A methionine on one helix of the target lay at the heart of the site, where both helices of the starting binder reached it. The target was an Rrf2 family transcriptional regulator from unclassified Chloroflexota, possibly a single domain of that protein, and the binder was a 74-residue minibinder. All structures and binding outcomes described here were computed, and none was measured.

Target sequence: MRLELTRRGDYGVRAMLALAAHDGPARLSVPRISSAMQIPERFLPRVMADLTRAGLVDGRAGRTGGYRLARPAATITLLDVIHAVEPEPDSRSCILRGGPCGLDGRCSVHEAFTDAREAMLQRLDTVSLDDVAVTRGA

Starting binder sequence: SDEEEEEVKRLRRAERMFFRFAFGLVDQILEYAPDDDPEAVKKLRDLRDELEDILKKFKKALEKVLRERRKKNG

Computed backbone of the complex, before any changes:
Amino acid sequence: MRLELTRRGDYGVRAMLALAAHDGPARLSVPRISSAMQIPERFLPRVMADLTRAGLVDGRAGRTGGYRLARPAATITLLDVIHAVEPEPDSRSCILRGGPCGLDGRCSVHEAFTDAREAMLQRLDTVSLDDVAVTRGA
Amino acid sequence: SDEEEEEVKRLRRAERMFFRFAFGLVDQILEYAPDDDPEAVKKLRDLRDELEDILKKFKKALEKVLRERRKKNG
């Protein structure tokens, strides 16, 4: 991976893809998620806690426990996953002033940045996990 | 000036952060998605192309601002 996702974000995306590919009533165990997506088992509890807090994953403790999607894959977008696995993007601060945008008027750089950000987020919000997840053997 | 340099640094950082979240996610999904679903691959490829177009527009706006500042200073 040459891109800038954090290690936690990378593993979170892989975990969501594993769960989406096996969408159903049965939960996947940590070892199965780990082997399916090459995620070290020691990192999964923290990753799954973040995904659970975001409402994307439902977990159950115990020997027969595991994880599954908390809601259908078709209702979970790529934007939902980004929000769950990465801290809030630096999209709420005005980068021209180092904080909330303090200019009474707008400048062309700030507006172009805001337009680009909003367009990107809206587009990511139109692709669901169901759109990109593949069941076994498909 | 120092204020102009800091503004350019902030804009370059924002540009990098854009790409970290959007392209990182799409490339991650392409790496781990099976490649035997041509509709899913097409949707991801189209998404990536749209993100590149958005980026190109932002880069043009940033370069325009940098050109105008050089004109004022030079």
């Amino acid at each position: 991976m040459r891109l800038e996702l954090t290690r936690r974000g990378d593993y979170g995306v892989r975990a969501m893809l594993a769960l989406a590919a096996h969408d159903g009533p049965a939960r996947l165990s940590v070892p199965r998620i780990s082997s399916a997506m090459q995620i070290p088992e020691r990192f999964l509890p923290r990753v799954m806690a973040d995904l659970t807090r975001a409402g994307l994953v439902d977990g159950r403790a115990g020997r027969t426990g595991g994880y599954r999607l908390a809601r259908p894959a078709a209702t979970i977008t790529l934007l939902d996953v980004i929000h769950a696995v990465e801290p809030e993007p630096d999209s709420r601060s005005c980068i021209l002033r180092g904080g909330p945008c303090g200019l009474d008027g707008r400048c062309s750089v700030h507006e172009a940045f805001t337009d680009a950000r909003e367009a990107m987020l809206q587009r990511l919000d139109t692709v669901s996990l169901d759109d990109v997840a593949v069941t076994r053997g498909a | 000036s120092d204020e102009e340099e800091e503004e350019v640094k902030r804009l370059r950082r924002a540009e990098r952060m854009f790409f970290r979240f959007a392209f990182g996610l799409v490339d991650q999904i392409l790496e781990y998605a099976p490649d035997d679903d041509p509709e899913a691959v097409k949707k991801l490829r189209d998404l990536r192309d749209e993100l590149e177009d958005i980026l190109k527009k932002f880069k043009k706006a940033l370069e325009k601002v940098l050109r105008e500042r050089r004109k004022k200073n030079g």

That methionine, target M120, belonged to a largely nonpolar surface bordered by charged residues. Each trial mutated the best binder so far, called the template, and was compared with it.

The first trial combined D to L at position 27, Q to V at position 28 and K to R at position 43, and left predicted binding about the same. Position 27, in the first helix, made no stable contact in either form. Valine at 28 still touched target V13 but gave up the hydrogen bonds to target D10, while arginine at 43, in the second helix, stayed against target D131 without the salt bridge. These polar bonds appeared dispensable in this combination.

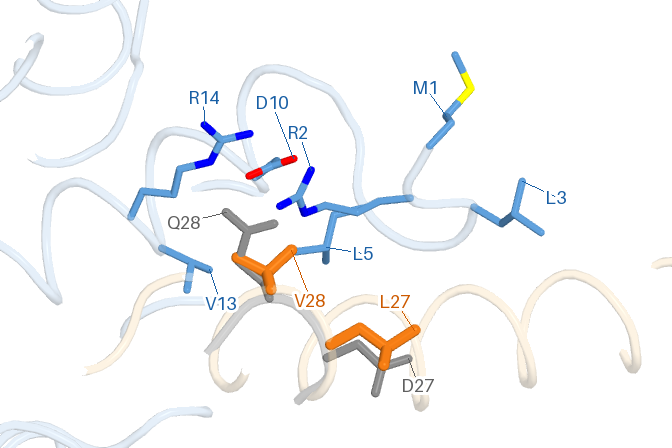
The mutations Q to V at position 28 and D to L at position 27 near target D10, V13 and R14, with old side chains gray, new ones orange and target residues blue. Here and below, any dashes link polar atoms that lie close in one sampled model; the discussion ignores those that don't recur across predictions.

Q to E at position 28, tried alone, was predicted to be tolerated. The glutamate formed a salt bridge with target R14, but sat close to the negative charge of target D10, to which glutamine had hydrogen-bonded. Attraction and repulsion may have cancelled.

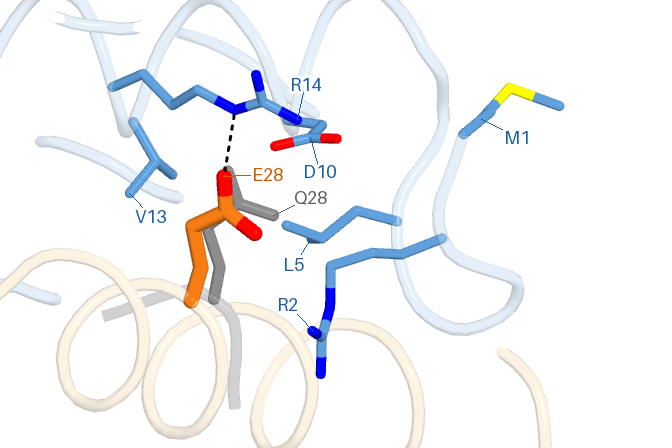
Q to E at position 28, beside target D10, V13 and R14.

F to G at position 58 was predicted to weaken binding. From the second helix, the ring had covered target A112, F113 and A116, whereas glycine only grazed A116. New contacts from binder F19 and L62 apparently did not make up for the lost nonpolar surface, and glycine also tends to destabilize helices.

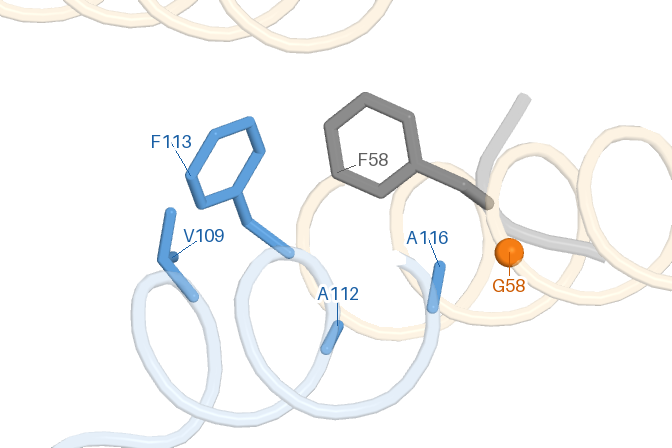
F to G at position 58, opposite target A112, F113 and A116.

With L to K at position 47, the binder came out far behind in the prediction. This leucine in the second helix had rested against target R123 and L124. The mutant could not be placed reliably, so its contacts were unknown, but a positive charge would plausibly be unwelcome between a leucine and an arginine.

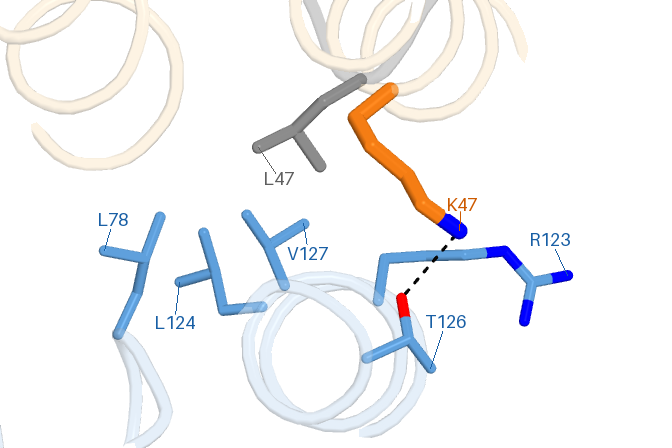
L to K at position 47, near target R123 and L124.

F to W at position 21 was predicted to improve binding. Phenylalanine at this first-helix position had touched only target E86. Tryptophan reached target I82, H83 and L121, lay along the target loop from E86 to P89, and hydrogen-bonded to the backbone of E86. Its larger ring and its NH donor, which phenylalanine lacks, probably both suited this spot. The mutant became the template.

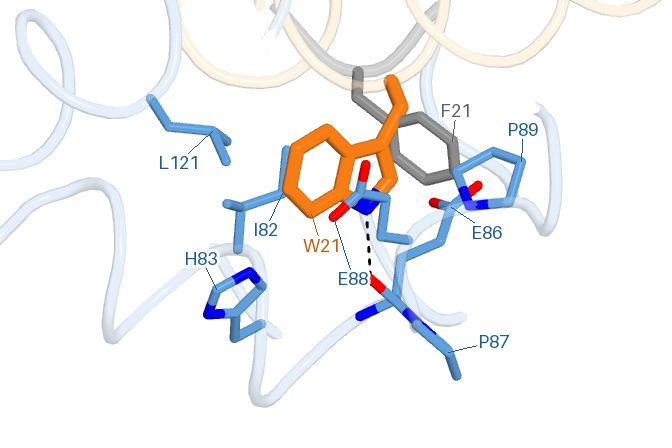
F to W at position 21, among target I82, H83, L121 and the loop from E86 to P89.

Next came M to E at position 17, Q to V at position 28 and I to V at position 29, all in the first helix, which together gave a better predicted binder. Position 17 still touched target P89. Valine at 28 stayed against target D10 and V13 without a hydrogen bond, and valine at 29 kept target L78 and V132 but lost target L17. Binder F19 gained target F113, and binder L25 gained target L124. The helix may have settled more favorably, but no single mutation could be credited. All three were carried into the template.

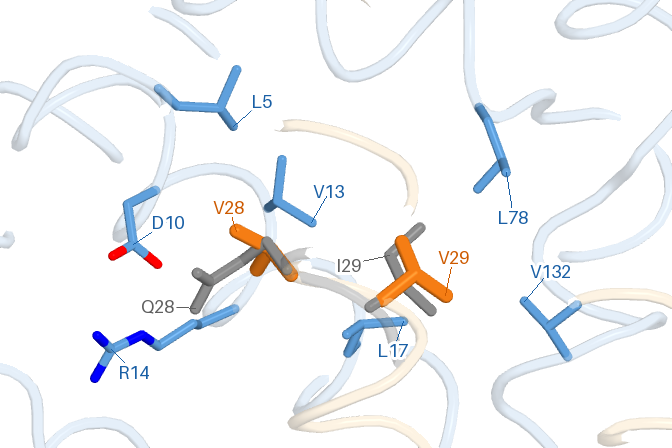
Q to V at position 28 and I to V at position 29, near target D10, V13, L17, L78 and V132.

A to L at position 33, in the loop between the binder's helices, made no real difference to the prediction. Alanine had only brushed target L17 and V132. Leucine sat more firmly on V132, but the loss of binder P34's contact with target A133, and of binder L47's with target L124, may have offset this.

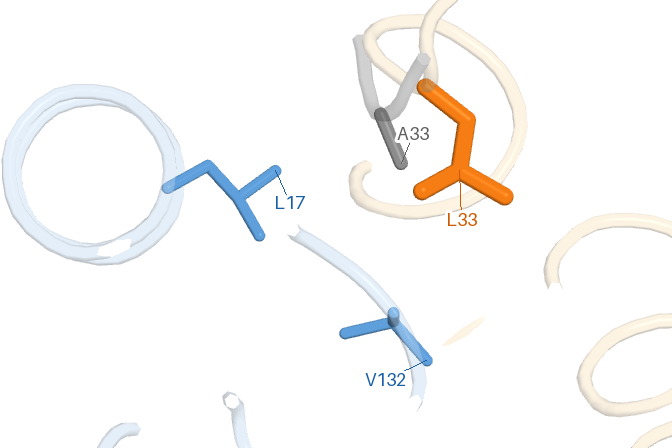
A to L at position 33, beside target L17 and V132.

F to M at position 18, D to A at position 37 and K to R at position 43 were jointly predicted to be tolerated. In the first helix, methionine kept the phenylalanine's contacts with target F113, R117 and M120, and exchanged target E88 and L121 for A116, suggesting that a flexible nonpolar chain could serve here. The loop alanine at 37 scarcely reached the target. Arginine at 43 traded the salt bridge with target D131 for a hydrogen bond to target T126.

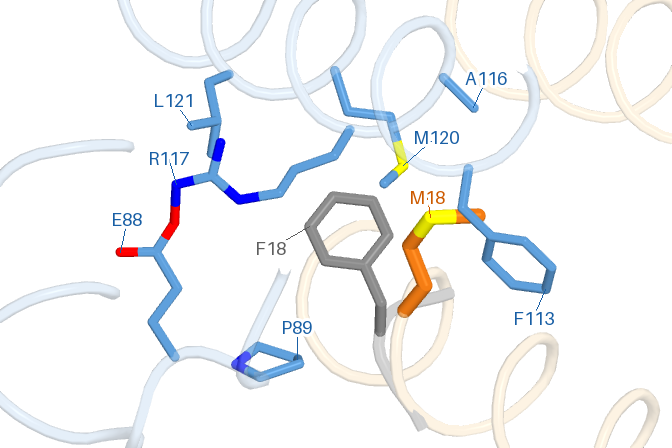
F to M at position 18, facing target F113, A116, R117 and M120.

The combination of W to F at position 21, V to I at position 29 and V to I at position 65 came out behind in the prediction. Phenylalanine retained only target I82 and E86, without the backbone hydrogen bond. Isoleucine at 29 regained target L17, and position 65, late in the second helix, kept target S108 and V109. Given the earlier single mutation at 21, removing the tryptophan was the likeliest cause.

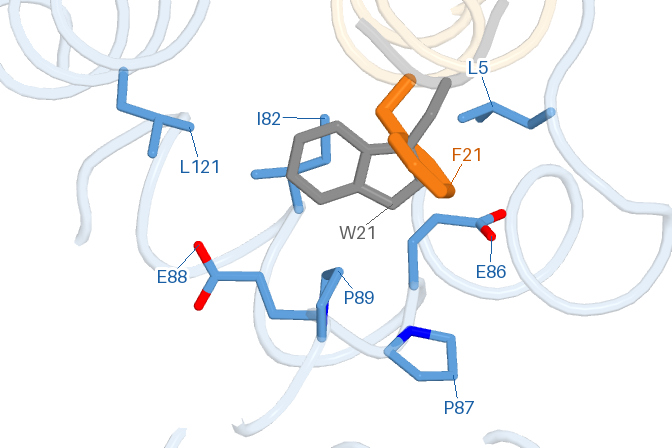
W to F at position 21, beside target I82 and the loop from E86 to P89.

F to H at position 18, L to R at position 51 and L to T at position 62 were together predicted to impair binding. Histidine held only target F113 out of the broad patch that phenylalanine had covered. In the second helix, arginine at 51 brought a charge next to target M120, and threonine at 62 lost target V109. Each put a more polar residue against nonpolar surface, so any of them could have contributed.

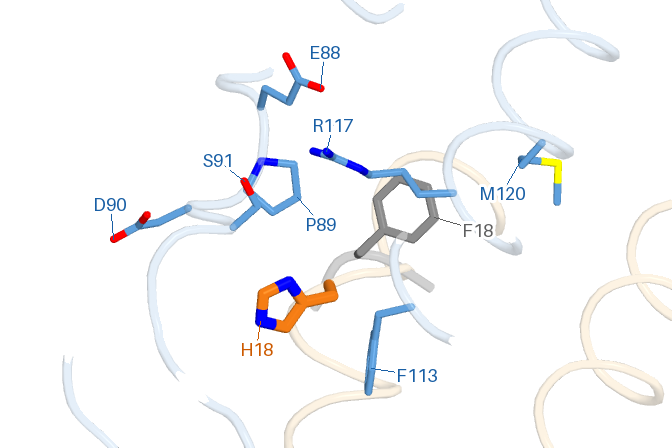
F to H at position 18, near target F113, R117 and M120.

R to K at position 70 left predicted binding essentially unchanged. Neither side chain, near the end of the second helix, made a lasting contact with the target, and the positive charge was conserved.

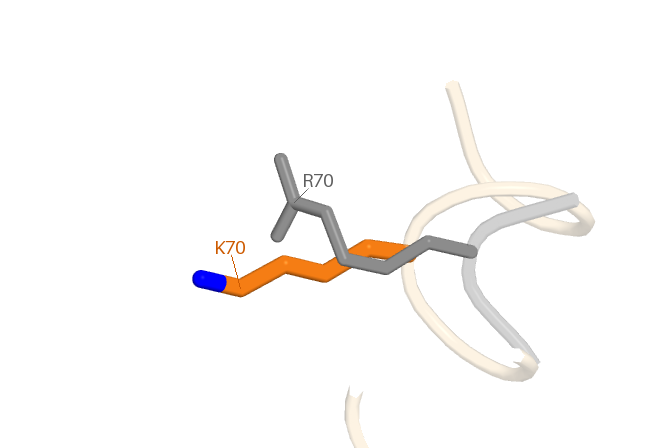
R to K at position 70, with no target residue close enough to be drawn.

A trial of F to L at position 19, G to W at position 24 and L to F at position 25 yielded a much poorer predicted binder. Leucine at 19 kept target M120 but lost target F113. Glycine at 24 had lightly touched target L3, E4 and L5, whereas tryptophan met target T6, G9 and D10. Phenylalanine at 25 added target V81 to the leucine's partners. The added bulk may have displaced the first helix, although the mutations' effects could not be separated.

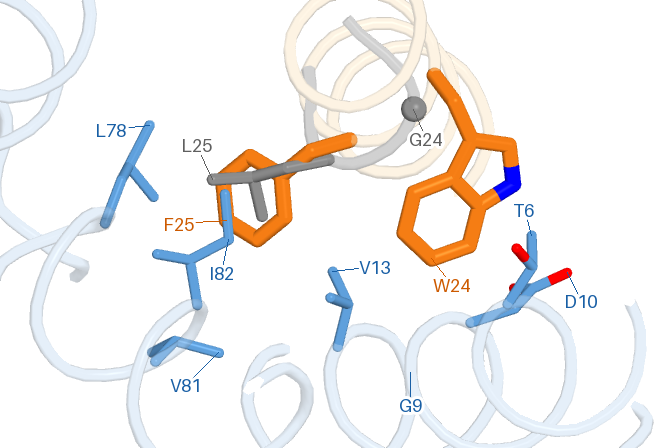
L to F at position 25 and G to W at position 24, among target T6, G9, D10, V13, L78, V81 and I82.

W to F at position 21, A to L at position 33 and I to L at position 54 were predicted to be severely damaging as a set. Position 21 again lost its backbone hydrogen bond and most of the target loop. Leucine at 33, neutral on its own, touched target V132, and position 54 in the second helix kept target A116, A119 and M120. Losing the tryptophan probably contributed, but the contacts did not explain the size of the drop.

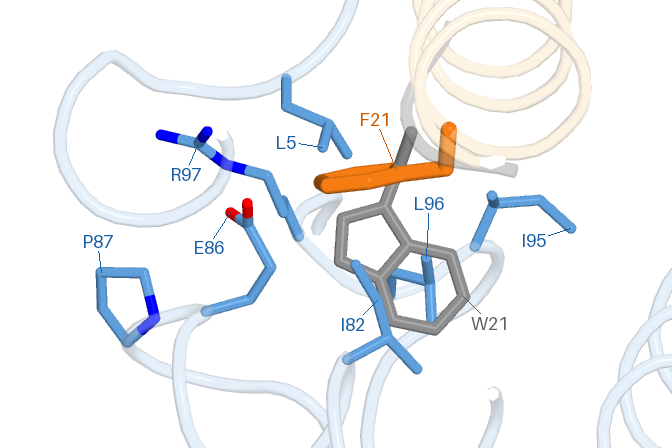
W to F at position 21, near target L5, I82, E86 and P87.

L to Y at position 25 was predicted to weaken binding. Leucine had nestled among target V13, L78, I82 and L124. Tyrosine lost L78 and L124, reaching instead toward target L5, G9 and V85 and hydrogen-bonding to target E86. The new bond seemed a poor exchange for a close nonpolar fit.

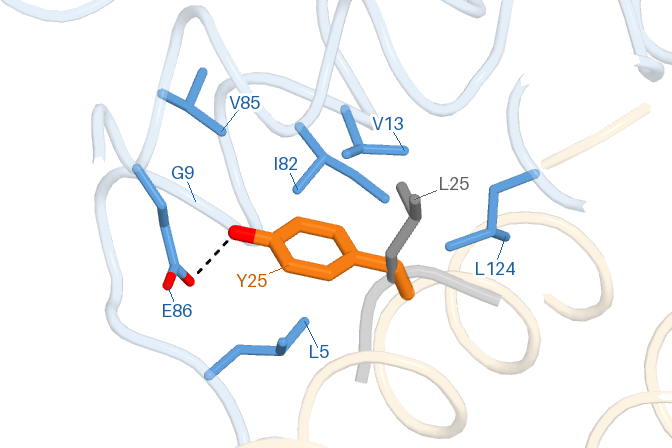
L to Y at position 25, near target V13, I82, V85, E86 and L124.

E to D at position 15 had no appreciable effect on predicted binding. Both acids touched target F113 from the first helix, so the extra length of glutamate seemed unnecessary.

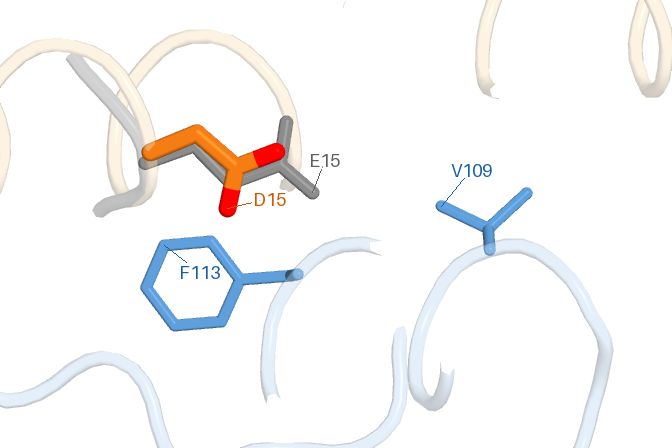
E to D at position 15, beside target V109 and F113.

After G to M at position 24, the binder came out behind in the prediction. Methionine touched target T6, while binder E17 lost target P89 and binder F18 lost target E88. As with tryptophan here, a large side chain may have pushed the first helix out of place.

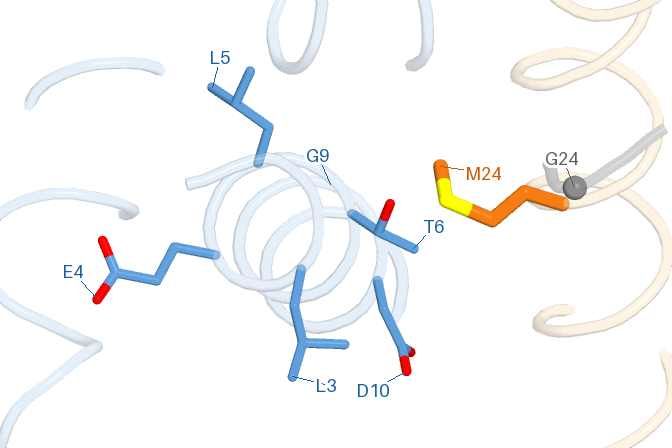
G to M at position 24, near target L3, E4, L5 and T6.

L to Q at position 47, L to I at position 51 and V to A at position 65 were together predicted to impair binding sharply. Glutamine hydrogen-bonded to the backbone of target R123 but lost target L124. Isoleucine at 51 stayed on target M120, and alanine at 65 kept target V109 but not S108. The earlier lysine result suggested that polarity at 47 was responsible, though this trial did not isolate it.

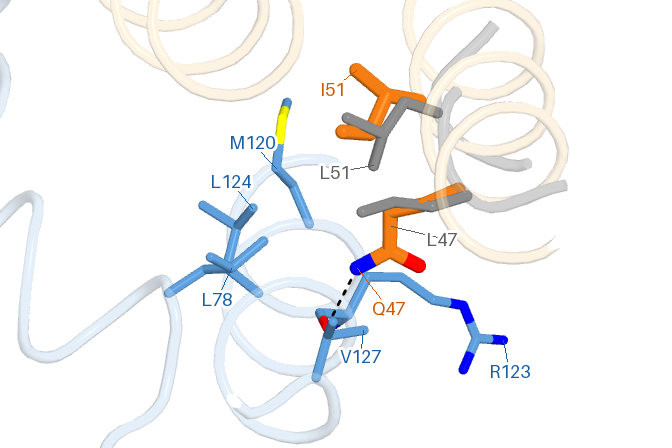
L to Q at position 47 and L to I at position 51, near target M120, R123 and L124.

The best design was therefore the template from the sixth trial, which carried M to E at position 17, F to W at position 21, Q to V at position 28 and I to V at position 29. It was a far better predicted binder than the starting design, with a confidently modelled interface.

Final binder sequence: SDEEEEEVKRLRRAEREFFRWAFGLVDVVLEYAPDDDPEAVKKLRDLRDELEDILKKFKKALEKVLRERRKKNG

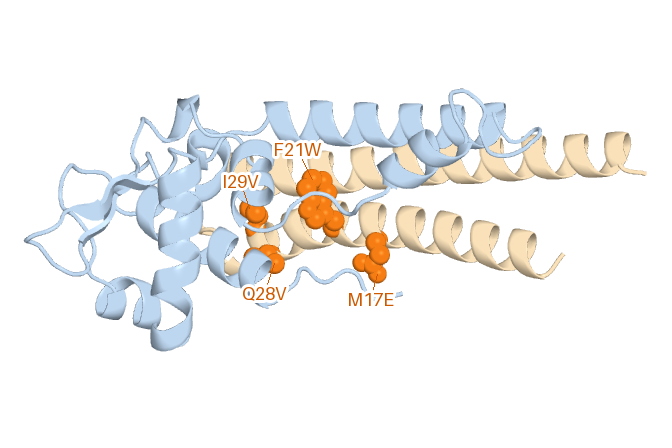
The final complex, with the target pale blue, the binder pale orange and the side chains that differ from the start as orange spheres.

For this target, the predictions favored a broad nonpolar face spanning both binder helices. Its best-supported positions were tryptophan at 21 against the target loop from E86 to P89, leucine at 25 among target V13, L78, I82 and L124, leucine at 47 beside target R123 and L124, and phenylalanine at 58 over target A112, F113 and A116. Combined mutations pointed less firmly to nonpolar residues at 18, 51 and 62, and valines at 28 and 29 were favored as a set with glutamate at 17. Binder positions 15, 33, 43 and 70 accepted the replacements tried. The predictions argued against bulk at 24, aromatic rings at 25, charged or polar side chains at 47, and smaller side chains at 21 or 58.